Fitting an antibody to a charged edge of a transcriptional antiterminator

How should an antibody cover a surface where charged and greasy side chains sit side by side? This site, on a transcriptional antiterminator from Veronia, places acidic and basic residues around a leucine, a glycine and a pair of tyrosines. A binder has to shield the nonpolar parts from water without leaving nearby charges stranded.

Target sequence: MISRDAYKYFEISCQHYLEIDVLLKNGEEVRGFANEIRLIDIMGENREFLVLRQPGMSIDIDLDDVYAMNAATENAHFSYVKIAGKNAAIPYNEKNCAREVKR

Starting antibody Fv: VH: EVQLVESGAEVKKPGASVKVSCKASGYNFTRSFIHWVRQAPGQRLEWMGWILALDGRTKYSQKFQDRVTITRDTSASTAYMELSSLRSEDTAIYYCARRILFYDDDDDSYGRLVLDYWGQGTLVTVSS VL: QSALTQPASVSGSPGQSITISCTGTSSDPRFIDRVSWFQQHPGKAPKLMLYDATKRASGVSSRFSGSKSGNTASLTISGLQAEDEADYYCSSFDGTEGFVFGGGTKLTVL

This is the structural model for those sequences.
Amino acid sequence: MISRDAYKYFEISCQHYLEIDVLLKNGEEVRGFANEIRLIDIMGENREFLVLRQPGMSIDIDLDDVYAMNAATENAHFSYVKIAGKNAAIPYNEKNCAREVKR
Amino acid sequence: EVQLVESGAEVKKPGASVKVSCKASGYNFTRSFIHWVRQAPGQRLEWMGWILALDGRTKYSQKFQDRVTITRDTSASTAYMELSSLRSEDTAIYYCARRILFYDDDDDSYGRLVLDYWGQGTLVTVSS
Amino acid sequence: QSALTQPASVSGSPGQSITISCTGTSSDPRFIDRVSWFQQHPGKAPKLMLYDATKRASGVSSRFSGSKSGNTASLTISGLQAEDEADYYCSSFDGTEGFVFGGGTKLTVL
């Protein structure tokens, strides 16, 4: 389970519908717009998933699989955050932006 | 210009270890993974593992995990692959290859799972 | 468990088109969407030609194109030239196994 501090970056991303890059613990990288956090019951355990929107589809990412996120959309809270282990967030600025801000 | 320059060829005896270096230039090294891929004579390319240059996290192929160690030195923009307990079947060319972390110039990418630049290769010969 | 299968060789005459297939087996439905194609001349490192199944790498001639259908990605080279004679590898990524490479296809220009 992720820490409460880490969880807020998923909430911020969804609240502002940020375009983010999600780096998974297995090395996969997934890009999309953070739509919502969804509870899914898996074998009696409620697990939380980040729903990312891509053109014509969505992808559900188990929050426990996330290693780090990068924000492509300018925001007041982060440009990069390590989710797994001890959180280390870098505030947004032009040096840390991976993509042009989408409006 | 992005470049990956590997160390020179090595000749080793069975049971020894080899350490190959891969110096990156022309981009922000910490914004990448370095993957190691080998090719034995007449054989297919074979993935060995990766390191995330940002923080040193690694993942190894199941085949090599007991013998391979991948490290990096961010101040030198260099990754290293060490293979221990060498056997004759480890004779191969060892490549490093870059994968960009959070690629920022591709507006239609949904994943960054591309080995876009490769080192020139390091021949390691294991013979008695 | 994931695998990529290529023909061992293909051949064509200058000016013709040829197609190299890369058929994947994986539990991940996105495995074929992640195919990259590499060209390797003798004694040289692989060079990225295509990625994400259909997109050309920077500086790669429009004679090289990619497509996918079902579990198969394909590389098509039109207007075949002598310098296209090389080995061609497909690859994809599996979160459990890392990068997976096909066996390679030797292209001979006759």

HC and LC mark the antibody's heavy and light chains, each numbered sequentially. Every structure and binding outcome here came from computation, with nothing measured.

In the starting model, HC Phe33, Trp50, Leu54 and Phe102 covered the target's Leu23, Gly27 and Tyr80. HC Asp55 paired with target Lys82, and LC Arg30 and Arg34 with target Glu28. Each round tested one replacement on the current lead, initially this design.

Round 1 changed HC Arg112 to Thr, in CDR-H3, and was predicted to impair binding severely. The arginine had sat near the target's Arg31, a potentially repulsive pairing. Yet with that charge gone, the antibody could not be placed reliably, which the old contact did not explain.

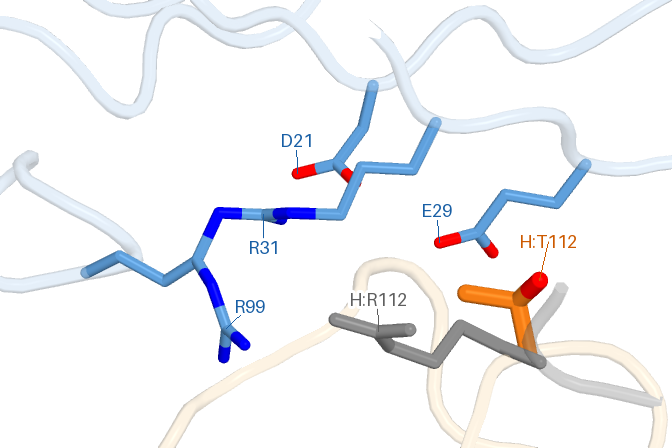
HC Arg112 to Thr, overlaid on the earlier pose near target Asp21, Glu29, Arg31 and Arg99, with the old side chain gray, the new one orange and target residues blue. In every panel, a dashed line is a polar contact in that particular model; some don't hold up in repeat predictions, and the text doesn't count them.

In round 2, LC Gly95 to Leu was strongly disfavored by the calculation. This CDR-L3 glycine had grazed the target's Asn26 and Glu28, and the variant had no dependable binding geometry. Leucine may have crowded the spot or restricted a bend that glycine allowed.

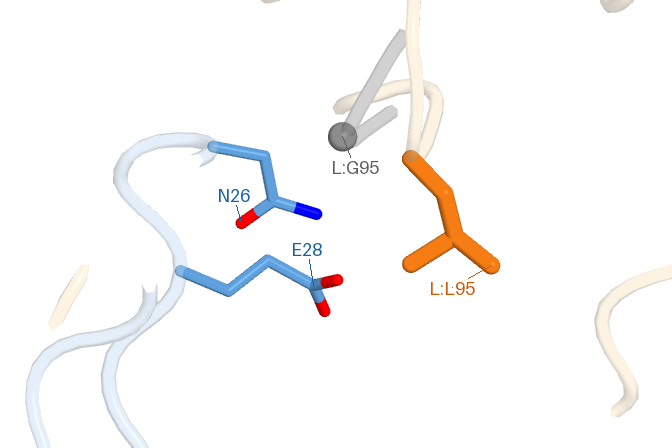
LC Gly95 to Leu, overlaid on the earlier pose beside target Asn26 and Glu28.

HC Asp104 to Tyr, in round 3, was expected to be a far weaker binder. The CDR-H3 aspartate had only brushed the target's Arg99, and tyrosine left the docking uncertain. Even a loosely held negative charge may have been useful beside that arginine.

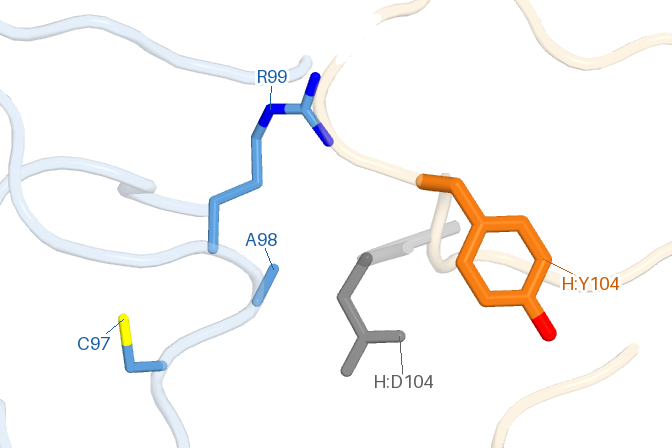
HC Asp104 to Tyr, superimposed on the earlier pose by target Cys97, Ala98 and Arg99.

Round 4 took LC Arg34 to Tyr, and the predicted effect was sharply negative. From CDR-L1, the arginine had formed a salt bridge with the target's Glu28. Neutral tyrosine could not supply that charge, a plausible reason why no clear arrangement emerged.

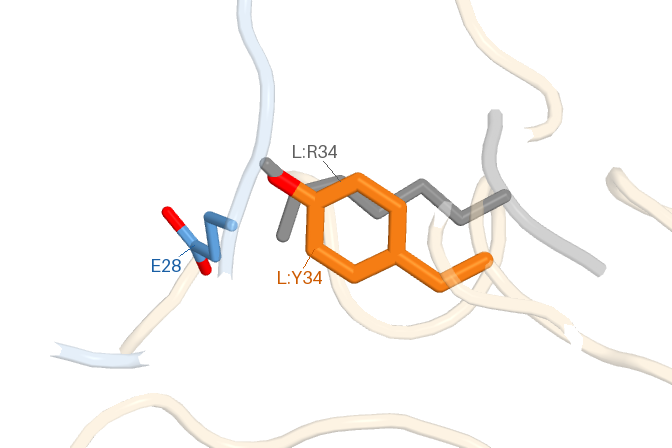
LC Arg34 to Tyr, with target Glu28.

In round 5, HC Gly111 to Glu was predicted to destabilize the complex greatly. The CDR-H3 glycine had lain just within reach of the target's Glu29. The variant's position was unresolved, but adding bulk and an acid beside another acid was a likely cost.

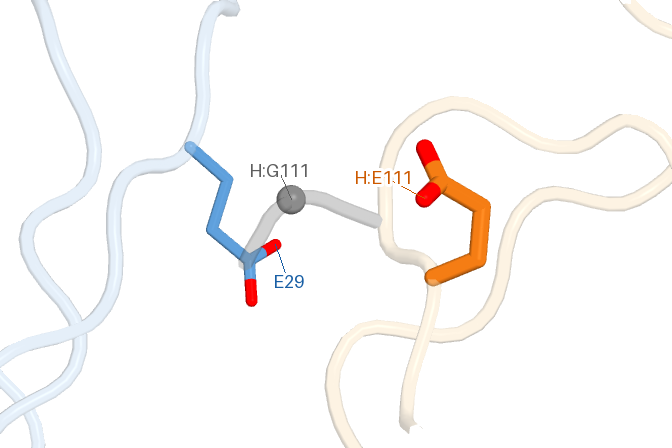
HC Gly111 to Glu, overlaid on the earlier pose next to target Glu29.

Round 6 tried HC Arg112 to Lys, which the calculation heavily disfavored. Lysine kept the positive charge of the arginine that had neighbored target Arg31, yet gave no trustworthy model of the complex. Charge alone therefore seemed not to account for this position's sensitivity.

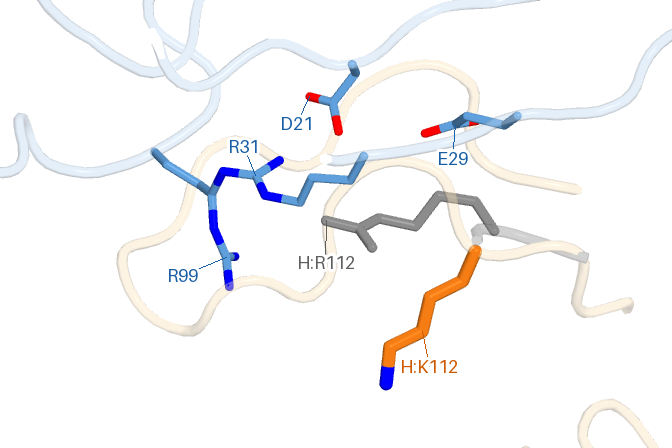
HC Arg112 to Lys, set on the earlier pose among target Asp21, Glu29, Arg31 and Arg99.

For HC Arg99 to Tyr, in round 7, the predicted effect was strongly negative. This CDR-H3 arginine had hydrogen-bonded to the backbone of the target's Gly27. With tyrosine the binding mode was uncertain, perhaps because a stiff ring could not match arginine's flexible reach.

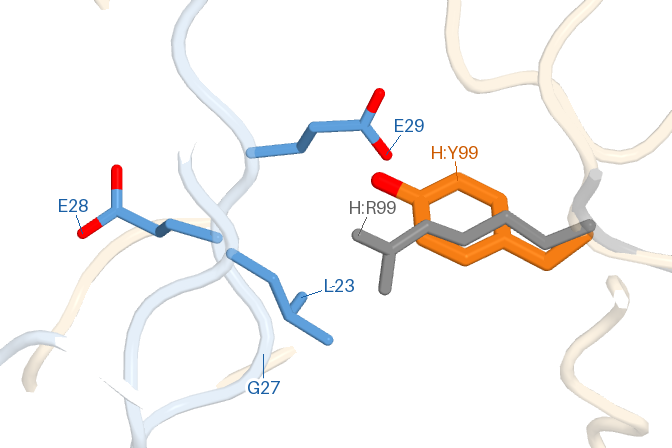
HC Arg99 to Tyr, overlaid on the earlier pose near target Leu23, Gly27, Glu28 and Glu29.

Round 8, HC Leu113 to Gln, was predicted to impair binding badly. The CDR-H3 leucine had skimmed target Gly27, Glu28 and Glu29, while the glutamine variant found no reliable fit. Such light contact explained little, though the leucine may have supported its own loop.

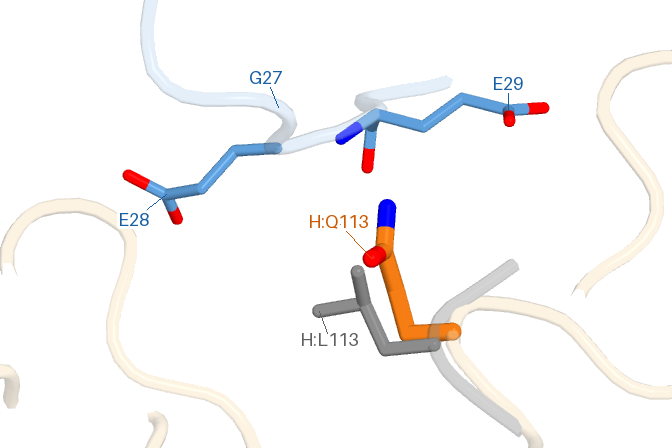
HC Leu113 to Gln, superimposed on the earlier pose along target Gly27, Glu28 and Glu29.

Changing HC Tyr110 to Ser in round 9 gave what was expected to be a much weaker binder. The CDR-H3 ring had rested against the target's Gln54 and Pro55. Serine was probably too small to cover them, and the antibody's placement became doubtful.

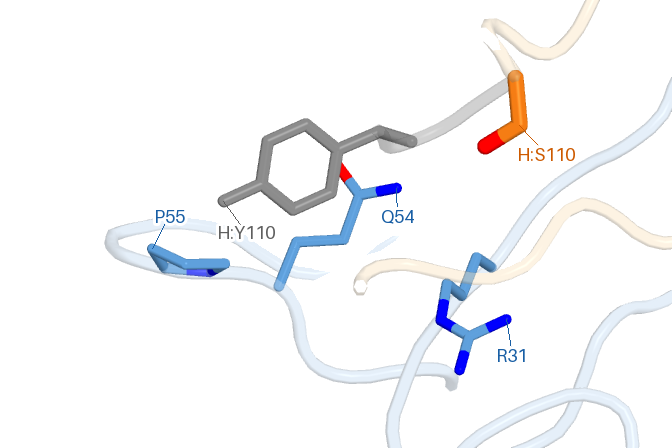
HC Tyr110 to Ser, overlaid on the earlier pose by target Arg31, Gln54 and Pro55.

In round 10, HC Leu113 to Asp was predicted to destabilize the complex markedly. No dependable geometry replaced the leucine's faint contact with target Gly27 through Glu29. Repulsion from the glutamates was possible, but neutral glutamine had also fared poorly, suggesting that lost hydrophobic bulk mattered.

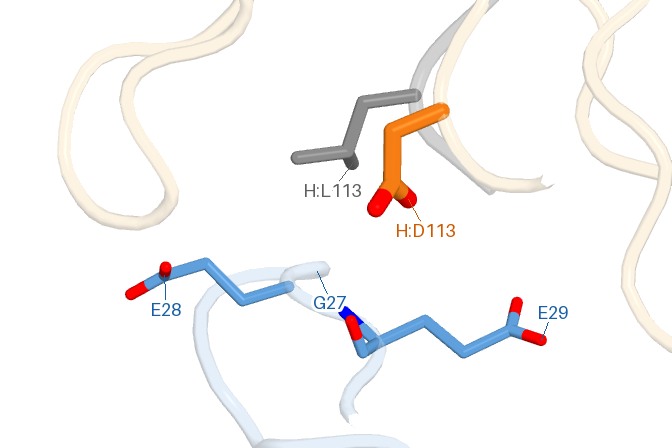
HC Leu113 to Asp, set on the earlier pose beside target Gly27, Glu28 and Glu29.

The calculation strongly disfavored round 11's replacement, LC Phe93 to Ile. The CDR-L3 ring had lain against the target's Gly27 and Glu28, and isoleucine left the docking unsettled. A flat face presumably suited this stretch better than a branched chain. The starting design was still the current lead.

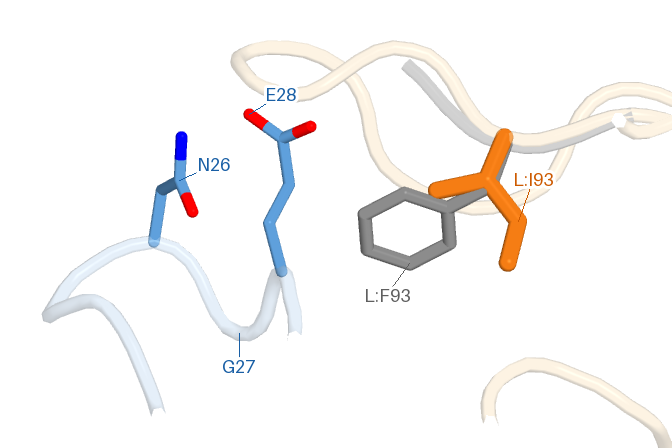
LC Phe93 to Ile, overlaid on the earlier pose near target Asn26, Gly27 and Glu28.

In round 12, HC Arg57 to Leu was predicted to improve binding. The CDR-H2 arginine had leaned on the target's Tyr67 and hydrogen-bonded to the backbone of target Lys25. Leucine gave up that bond but kept the ring contact. A compact nonpolar group may have covered the tyrosine more cheaply, without bringing positive charge near a lysine. This variant became the current lead.

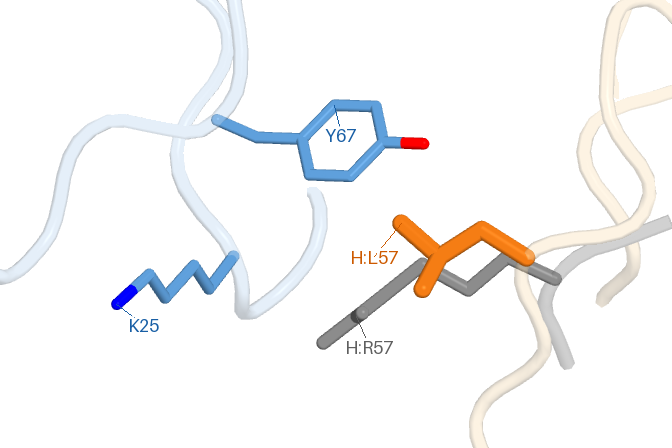
HC Arg57 to Leu, with target Lys25 and Tyr67.

Round 13 repeated HC Arg112 to Thr, now alongside HC Leu57, and the predicted effect was neutral. In this background, arginine and threonine alike only grazed the target's Glu29. The contrast with round 1 suggested that the earlier penalty depended on the surrounding design. The replacement was not kept.

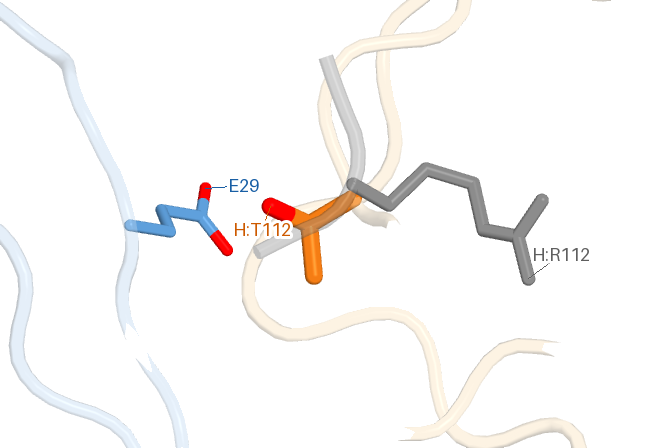
HC Arg112 to Thr, beside target Glu29.

HC Tyr103 to Arg, in round 14, was predicted to leave binding about the same. The CDR-H3 tyrosine had brushed target Glu29, whereas arginine made no lasting contact. Elsewhere, HC Arg112 gained a salt bridge with target Asp21 and contact with Glu29, but approached the like-charged target Arg31, while HC Tyr110 left target Gln54. These shifts may have cancelled out, and the current lead stayed.

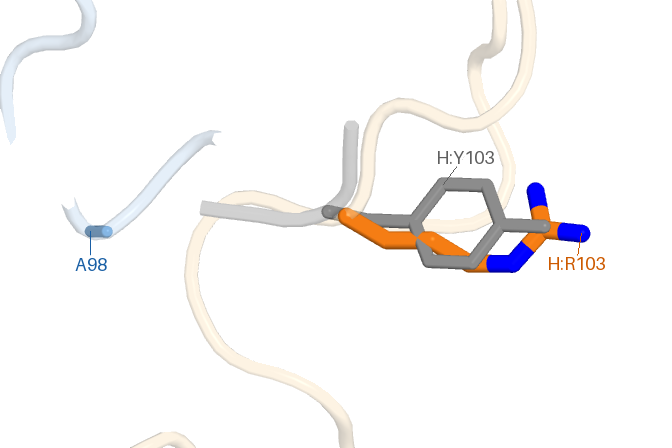
HC Tyr103 to Arg, near target Ala98.

Round 15 changed HC Leu52 to Tyr and was favored by the calculation. The CDR-H2 leucine had scarcely reached the target's Leu23 and Tyr67. Tyrosine settled against both and hydrogen-bonded to target Tyr80, apparently filling spare room while satisfying its hydroxyl.

The wider interface shifted too. HC Arg31 gained a salt bridge with target Glu100, and HC Phe33 reached target Gly27. HC Arg99 lost a salt bridge with target Glu29, HC Phe102 drew away from target Leu23, and HC Tyr110 from target Gln54. The replacement was kept.

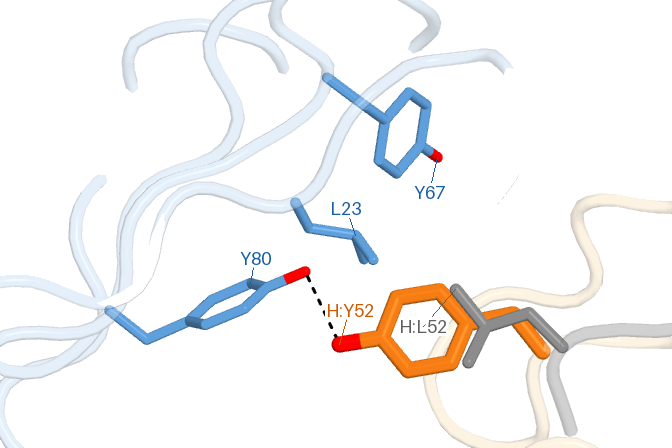
HC Leu52 to Tyr, among target Leu23, Tyr67 and Tyr80.

The best design overall thus carried HC Arg57 to Leu and HC Leu52 to Tyr. It was expected to be a far stronger binder than the start, and its interface was modelled with confidence.

Final design: VH: EVQLVESGAEVKKPGASVKVSCKASGYNFTRSFIHWVRQAPGQRLEWMGWIYALDGLTKYSQKFQDRVTITRDTSASTAYMELSSLRSEDTAIYYCARRILFYDDDDDSYGRLVLDYWGQGTLVTVSS VL: QSALTQPASVSGSPGQSITISCTGTSSDPRFIDRVSWFQQHPGKAPKLMLYDATKRASGVSSRFSGSKSGNTASLTISGLQAEDEADYYCSSFDGTEGFVFGGGTKLTVL

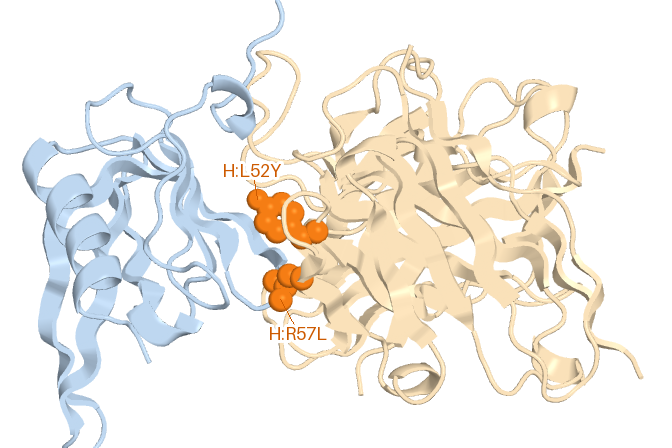
The whole final complex, with the target pale blue, the antibody pale orange and the changed side chains as orange spheres.

The predictions favored nonpolar cover over the target's Leu23, Tyr67 and Tyr80: a ring with a hydrogen-bonding tip at HC 52 and leucine at HC 57. HC Leu54 and Phe102 also covered Tyr80, though neither was varied. Along target Gly27 and Glu28, the models placed flat rings, HC Phe33, HC Trp50 and LC Phe93, with HC Arg99 bonding to the backbone.

Around that center, the favored design matched charges: LC Arg34 to target Glu28, HC Arg31 to target Glu100, HC Asp55 to target Lys82 and HC Asp104 to target Arg99. The calculations, at least on the starting design, argued against swapping LC Arg34, HC Arg99 or HC Asp104 for tyrosine, and against giving up the rings of LC Phe93 or HC Tyr110. They also disfavored bulky replacements of LC Gly95 and HC Gly111, and polar side chains at HC 113, although those positions hardly met the target.